Interviewer: What is the target, and where is its site?

Designer: It is a PqqD family protein from Candidatus Cryptobacteroides sp., possibly just one domain. The site spans helices, strands and connecting loops. Every structure and binding outcome here comes from computation, with nothing measured.

Interviewer: The target sequence is: MKIRNRHNIRLRKMGSRYMIVNPSSSAINMTDVYTLNESAAFLMRKCLDSESFEIADLVSWLMEEYDVAPELATADATATAEEWLRLELAES

The starting 64-residue minibinder is: RKRDYRELAEESESGKRIAIERATREVIRELAREYGVSEEEFWRGIRENPDAFFRRLEERRRRR

The predicted pose of the binder on its target:
Amino acid sequence: MKIRNRHNIRLRKMGSRYMIVNPSSSAINMTDVYTLNESAAFLMRKCLDSESFEIADLVSWLMEEYDVAPELATADATATAEEWLRLELAES
Amino acid sequence: RKRDYRELAEESESGKRIAIERATREVIRELAREYGVSEEEFWRGIRENPDAFFRRLEERRRRR
Repeated sequence: MKIRNRHNIRLRKMGSRYMIVNPSSSAINMTDVYTLNESAAFLMRKCLDSESFEIADLVSWLMEEYDVAPELATADATATAEEWLRLELAES
Repeated sequence: RKRDYRELAEESESGKRIAIERATREVIRELAREYGVSEEEFWRGIRENPDAFFRRLEERRRRR
């Protein structure tokens, strides 16, 4: 399953936090701004730098950066992809 | 050297290893204070042109 990030998502480090702003064309509300922890920001940067990706790519990137077993990386990568799709930060 | 993945959950505010959350009002207030703008100014900047706004904030912070 190929996944892509929505256009115009920008990842920025703001002080000790990472943030993304999902542009809105009409209404302004709190749901347009997200904070990410270090690992989420790491994955988002990889995803934004890619034309498209699969869950297997997320797993590989996690295991390259972190000391994590494949089973746990797969579970977390899958949950993360599903959440990003639900939040409309990515599409498939 | 790789970081210990499981420690991310213990050190994160949400307790998740990979966390993305809608920004709370408290988080926005903290960021606004850190950059020397009001909460209202922060939201206005994001609403109007987030890329330009964040660029200006970072430039003011660096000053070199």

In round one, Arg17Pro alters a binder loop residue touching target Leu72 and Asp76, and Phe54His a helical one against target Arg12, Met14 and Val21. Would this variant be preferred over the start?

Designer: No, predicted binding is similar, so the start remains the running best. Pro17 loses the Asp76 salt bridge but keeps its backbone hydrogen bonds, which may matter more. His54 trades Val21 for a hydrogen bond to target Lys13's backbone.

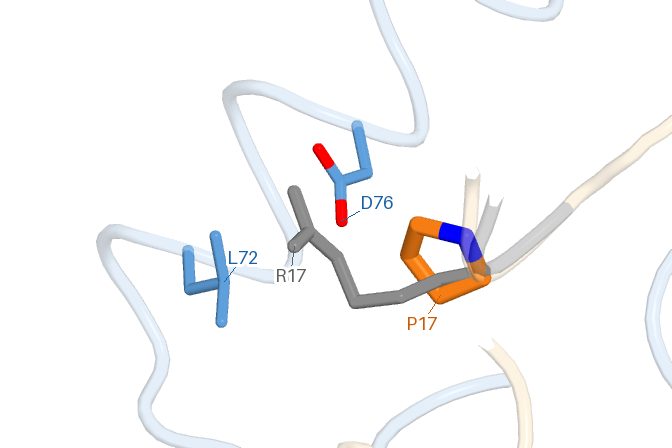
Arg17Pro, with the old side chain gray, the new one orange, and target Leu72 and Asp76 blue. Dashes in these pictures mark polar contacts in a single prediction; the description keeps to bonds found in a majority of the models.

Interviewer: Leu8Asn replaces a first-helix residue against target Tyr66, and Glu34Tyr a second-helix residue grazing target Gly15 and Ser16. How does the pair stack up?

Designer: Ahead in predicted binding, and it becomes the running best. Asn8 hydrogen-bonds through its backbone to target Asn37 and touches Ser39, while binder Tyr34 rests on Gly15. Either closer fit could be responsible.

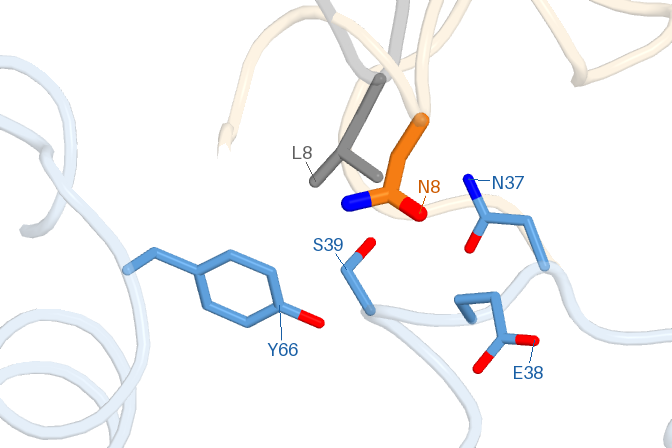
Leu8Asn beside target Asn37, Ser39 and Tyr66.

Interviewer: Binder loop residue Ala23 touches target Val33 and pairs with its backbone; second-helix Arg25 has no steady contact. How do Ala23Gly and Arg25Lys affect the bound state?

Designer: It is predicted to be destabilised. Lys25 stays free, and Gly23 keeps the backbone bond but loses the packing. The missing methyl and glycine's flexibility are plausible causes.

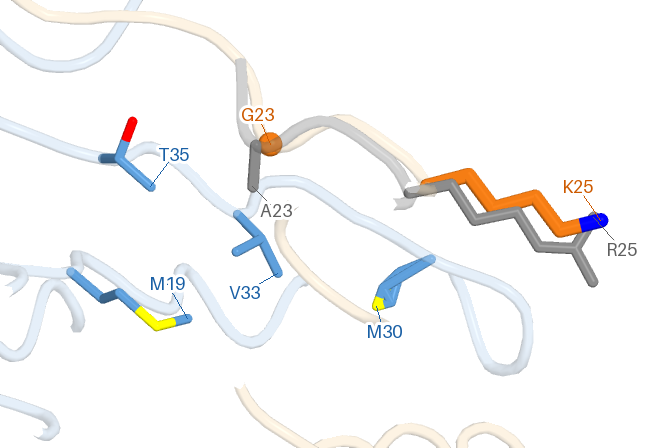
Ala23Gly and Arg25Lys with target Met19, Val33 and Thr35.

Interviewer: Ala23Pro revisits that position, alongside Glu11Gln, at a first-helix position without steady contact, and Ile28Val, at a second-helix position brushing target Met19 and Val33. Do they reduce the hold?

Designer: No, the modelled hold is firmer, and all three carry forward. Gln11 meets target Asn37 and hydrogen-bonds to Glu38's backbone. Pro23 loses its backbone bond but still touches Val33 and may stiffen the loop, while Val28 has no lasting contact. Their contributions cannot be separated.

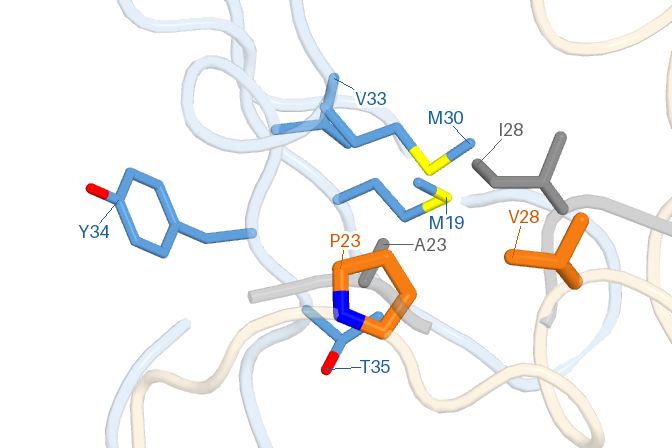
Ala23Pro and Ile28Val with target Met19 and Val33.

Interviewer: Gln11Leu replaces that glutamine, and Phe54Trp enlarges the ring against target Arg12 and Met14. True or false: they strengthen binding.

Designer: False, predicted binding weakens. Trp54 keeps both partners, but Leu11 loses target Asn37 and Glu38. Leucine's side chain cannot hydrogen-bond, which may explain the decline, though tryptophan's bulk could contribute.

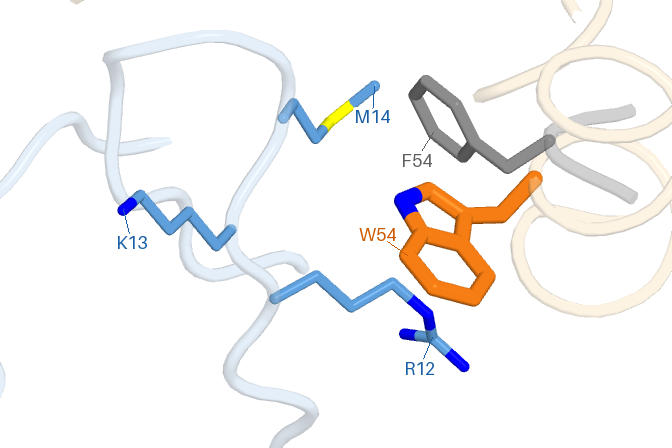
Phe54Trp beside target Arg12, Lys13 and Met14.

Interviewer: Binder loop residue Ile18 sits among target Ser39, Ala40, Leu43, Leu62, Asp76 and Thr80; fourth-helix Asp51 forms salt bridges with target Arg10 and Arg12. Is Ile18Val with Asp51Glu an improvement or a regression?

Designer: Neither, it is predicted to bind on par, so the running best stays. Val18 loses Leu62 and Asp76, and Glu51 bridges only Arg10. The remaining contacts apparently suffice.

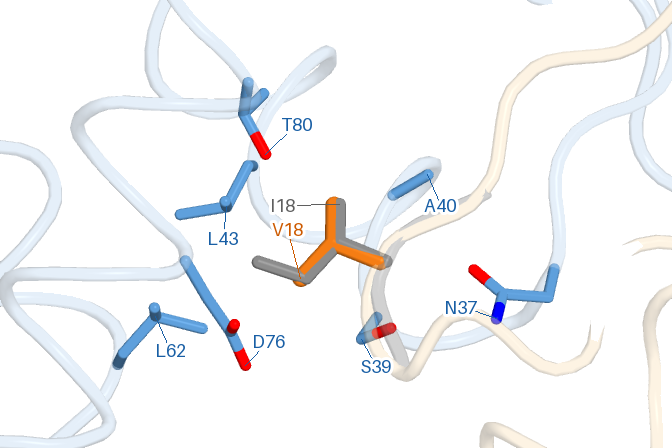
Ile18Val among target Ala40, Leu43, Leu62 and Thr80.

Interviewer: Binder Arg6 grazes target Leu72, Asn8 hydrogen-bonds to target Asn37 and Ser39, and Phe54 meets target Arg12 and Met14. Would Arg6Glu, Asn8Pro and Phe54Leu together be preferred?

Designer: No, the running best is expected to bind better. Glu6 has no steady partner, Leu54 keeps only Met14, and Pro8 touches target Ser39 and Tyr66 without the hydrogen bonds. Proline lacks a backbone NH and may also distort the helix.

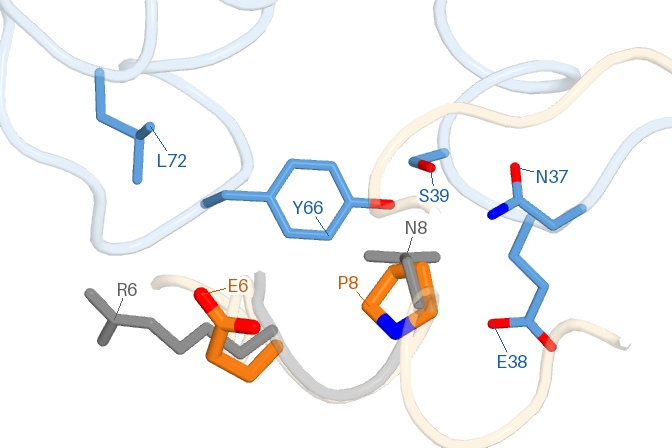
Asn8Pro and Arg6Glu with target Asn37, Ser39, Tyr66 and Leu72.

Interviewer: Binder loop residue Glu21 bonds through its backbone to target Thr35; second-helix Glu30 lies along target Arg17 in a salt bridge. How does Glu21Met with Glu30Asp compare?

Designer: It falls behind in predicted binding. Met21 keeps the backbone bonds, and the shorter Asp30 keeps the bridge without the packing. Binder Asn8 and Gln11 also lose hydrogen bonds, so the cost may be partly indirect.

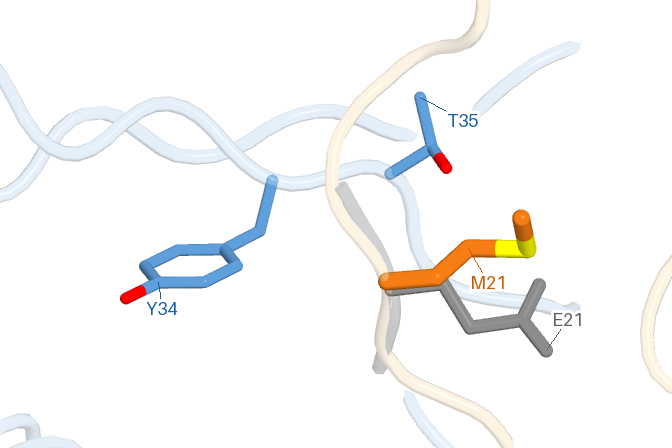
Glu21Met beside target Tyr34 and Thr35.

Interviewer: At those same contacts, what do Glu21Met and Glu30Leu do to the bound state?

Designer: The prediction is that they destabilise it. Met21 again holds target Thr35, but Leu30 only skims target Arg17, with no salt bridge. Both rounds share Glu21Met, making it a suspect, though neither isolates it.

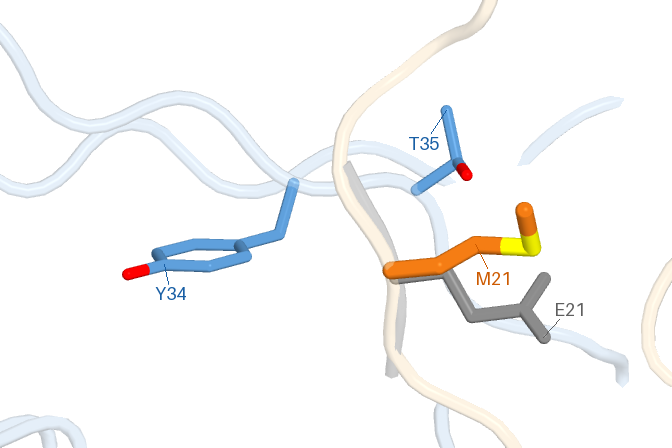
Glu21Met with target Tyr34 and Thr35.

Interviewer: Binder loop residue Lys16 bridges to target Glu83 and bonds through its backbone to target Asn37. Does Lys16Pro, with Glu30Lys opposite target Arg17, loosen the hold?

Designer: Yes, the computed hold is greatly reduced. Pro16 loses both bonds, and Lys30 puts a positive charge beside the arginine. Repulsion probably compounds the loss of loop anchoring.

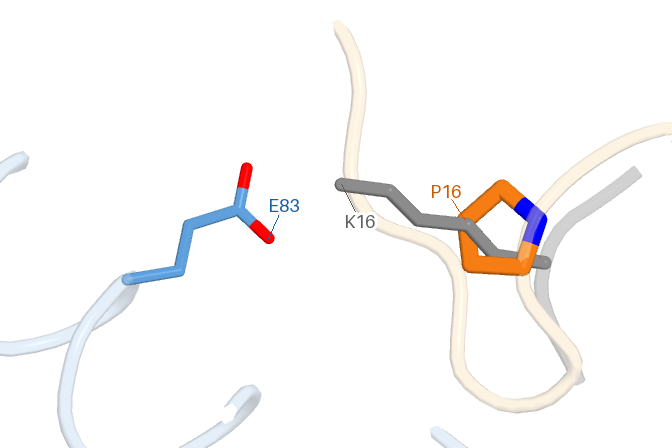
Lys16Pro with target Glu83.

Interviewer: Binder loop residue Ala19 pairs with target Asn37's backbone, third-helix Arg47 has no steady contact, and Phe54 touches target Arg12 and Met14. True or false: Ala19Pro, Arg47Glu and Phe54Val strengthen binding.

Designer: False, modelled binding gets weaker. Val54 keeps both partners and Glu47 brushes target Met30 and Thr31. Pro19 touches Asn37 but cannot donate a backbone hydrogen bond, a likely cost.

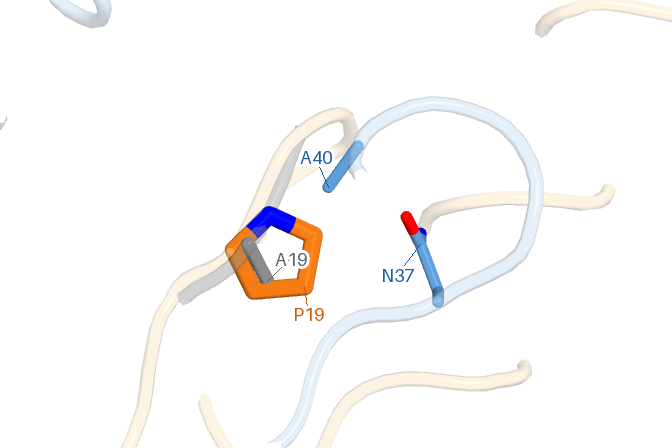
Ala19Pro beside target Asn37 and Ala40.

Interviewer: Binder loop residue Arg22 touches target Tyr34 and bonds to Thr31's backbone; second-helix Val27 meets target Arg17. Are Arg22Ser and Val27Glu, with Arg47Trp at that free position, an improvement or a regression?

Designer: A predicted regression. Ser22 makes only glancing contacts, Glu27 still meets the arginine, and Trp47 grazes target Ser26 and Ala27. Serine is probably too short to do Arg22's job.

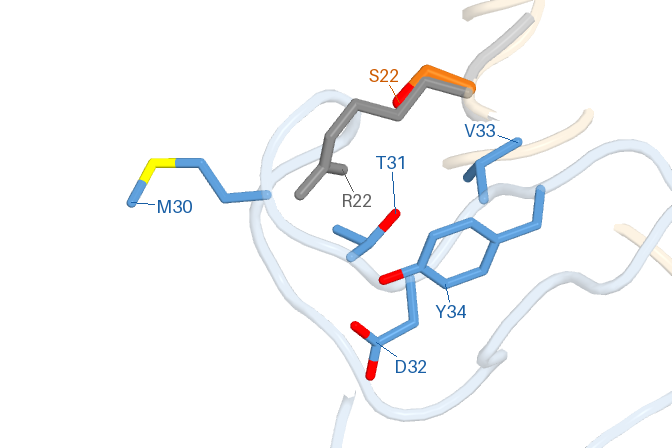
Arg22Ser beside target Thr31, Asp32 and Tyr34.

Interviewer: Binder loop residue Ile20 nestles among target Ile20, Tyr34, Leu36, Glu83 and Leu89. Binder Pro23 and Tyr34 touch target Val33 and Gly15, respectively. Would Ile20Val, Pro23Gly and Tyr34Glu be preferred?

Designer: No, the predictions favor the running best. Val20 touches target Tyr34, Leu36 and Trp84, Gly23 exchanges packing for a backbone bond, and Glu34 scarcely reaches Gly15. Reduced packing and a looser loop may both matter.

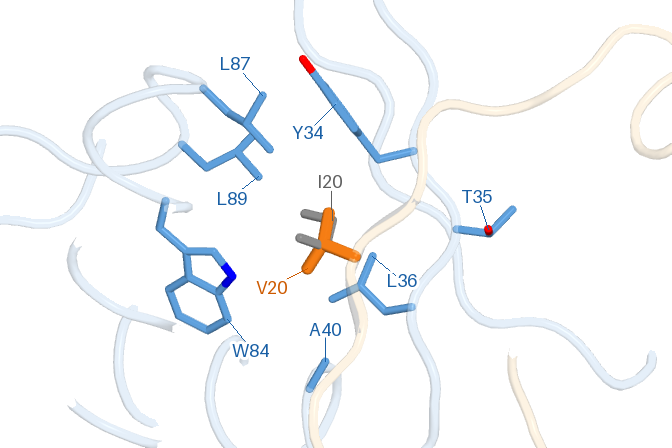
Ile20Val among target Tyr34, Leu36, Trp84 and Leu89.

Interviewer: How does Ile20Leu in that pocket, with Arg47Phe at the free position, stack up?

Designer: Roughly level in predicted binding, so neither is kept. Leu20 meets target Tyr34, Leu36, Trp84 and Leu89, suggesting an adaptable hydrophobic pocket. Phe47 adds target Ile28, Asn29 and Met30, without evident benefit.

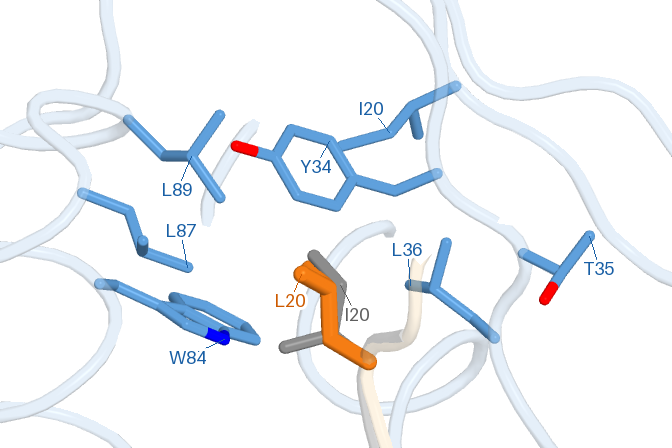
Ile20Leu among target Tyr34, Leu36, Trp84 and Leu89.

Interviewer: Binder loop residue Arg3 bridges to target Glu38 and Glu65, touches Tyr66, and pairs with the backbones of Glu65 and Asp67. Binder Asp51 bridges to target Arg10 and Arg12. How do Arg3Lys and Asp51Leu affect the bound state?

Designer: It is predicted to be stabilised, giving a new running best. Lys3 loses only Glu38, while Leu51 lies against target Arg10 and Val21. Nonpolar packing may outweigh salt bridges that compete with water, but neither replacement is tested alone.

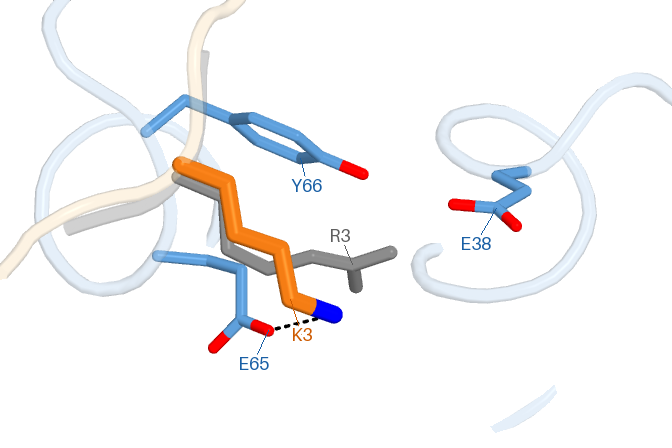
Arg3Lys with target Glu38, Glu65 and Tyr66.

Interviewer: Binder Arg22 now bridges to target Asp32 and touches target Tyr34; second-helix Leu31 meets target Met14, Arg17 and Met19. Do Arg22Asn and Leu31Val reduce the hold?

Designer: Yes, the expected hold is weaker. Val31 keeps its partners, while Asn22 trades both of its own for a bond to target Val33's backbone. Again, arginine's reach and charge seem useful.

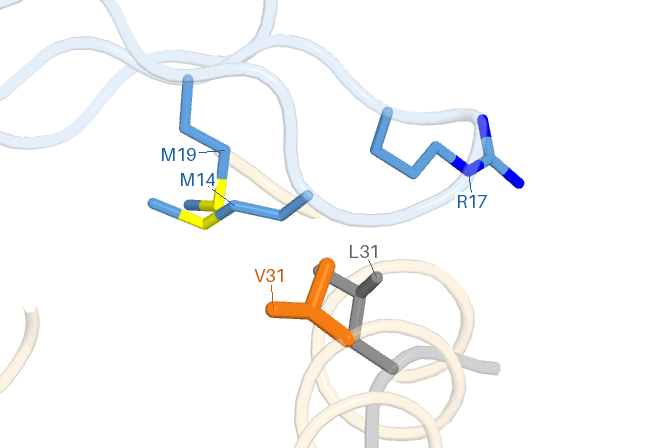
Leu31Val beside target Met14, Arg17 and Met19.

Interviewer: Binder Ile20 now touches target Tyr34, Leu36, Glu83 and Leu87, and Phe54 covers target Arg12, Met14, Met19 and Val21. True or false: Ile20Val with Phe54Leu strengthens binding.

Designer: False, predicted binding is essentially unchanged, and the running best stands. Val20 meets target Tyr34 and Trp84, and Leu54 loses only Val21. Both patches seem to tolerate smaller hydrophobic groups, so Ile20Val's earlier setback probably involves its companions.

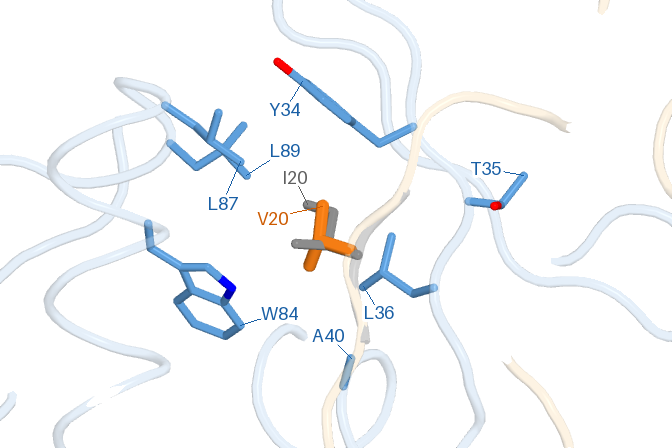
Ile20Val among target Tyr34, Leu36, Trp84 and Leu87.

Interviewer: Asn8Leu replaces the partner of target Asn37 and Ser39, Ile20Leu revisits that pocket, and Leu31Ile alters the contact with target Met14, Arg17 and Met19. Improvement or regression?

Designer: A large predicted regression. Ile31 keeps its partners and Leu20 sits much as it does when tolerated. Leu8 gains packing but loses the bond to Ser39's backbone, and binder Lys3 loses its backbone bond to target Glu65. Those losses may contribute, but hardly explain the size.

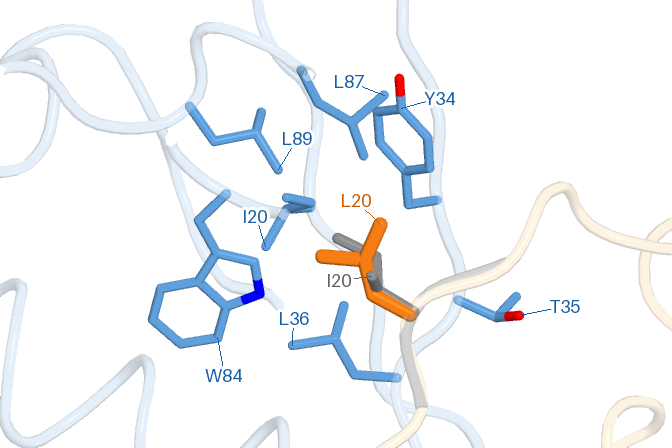
Ile20Leu among target Tyr34, Leu36, Trp84 and Leu89.

Interviewer: Binder Phe54 still covers target Arg12, Met14, Met19 and Val21, and neighboring Arg55 just grazes Arg12. Would Phe54Leu with Arg55Glu be preferred?

Designer: No, neither design is predicted to bind better. Leu54 loses Met19 and Val21, while Glu55 gains a salt bridge to Arg12, so the effects may cancel.

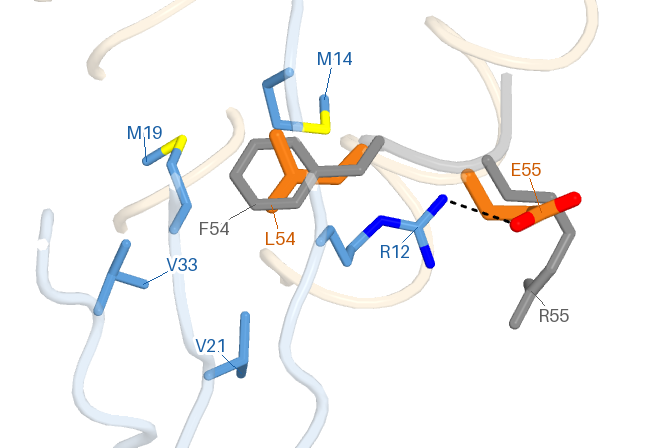
Phe54Leu and Arg55Glu with target Arg12, Met14, Met19 and Val21.

Interviewer: Which design is best overall?

Designer: The one carrying Arg3Lys, Leu8Asn, Glu11Gln, Ala23Pro, Ile28Val, Glu34Tyr and Asp51Leu. It is predicted to bind far better than the start, with a confidently modelled interface.

Its sequence is: RKKDYRENAEQSESGKRIAIERPTREVVRELARYYGVSEEEFWRGIRENPLAFFRRLEERRRRR

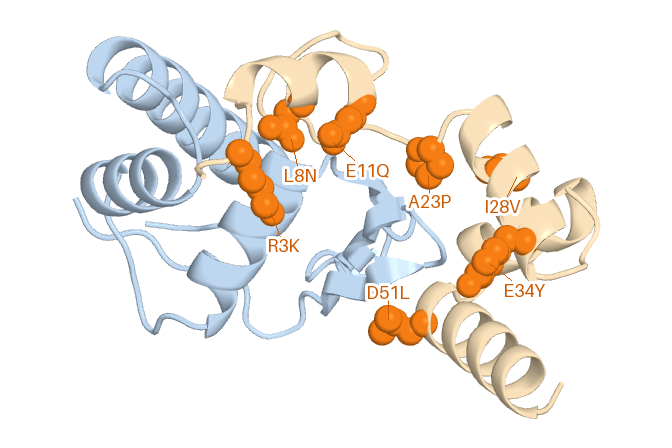
The final complex, with the target pale blue, the binder pale orange, and side chains differing from the start as orange spheres.

Interviewer: What does this target want from a binder?

Designer: The predictions favor a binder loop, residues 16 to 23, whose backbone hydrogen-bonds to target Thr35 and Asn37. It needs hydrophobic side chains at 18 and 20, with some freedom in shape, and appears to suit arginine at 22 and proline at 23. Binder Lys2, Lys3 and Tyr5 gather around target Tyr66, while amides at 8 and 11 bond to the target backbone at Ser39 and Glu38.

Over the target's strands, the predictions favor nonpolar binder residues at 31, 51 and 54, tyrosine at 34 against target Gly15, and glutamate at 30 facing target Arg17. They disfavor proline at 8, 16 or 19, leucine at 8 or 11, methionine at 21, short side chains at 22, glycine at 23 and positive charge at 30. Because the replacements come in groups, each of these preferences remains an inference.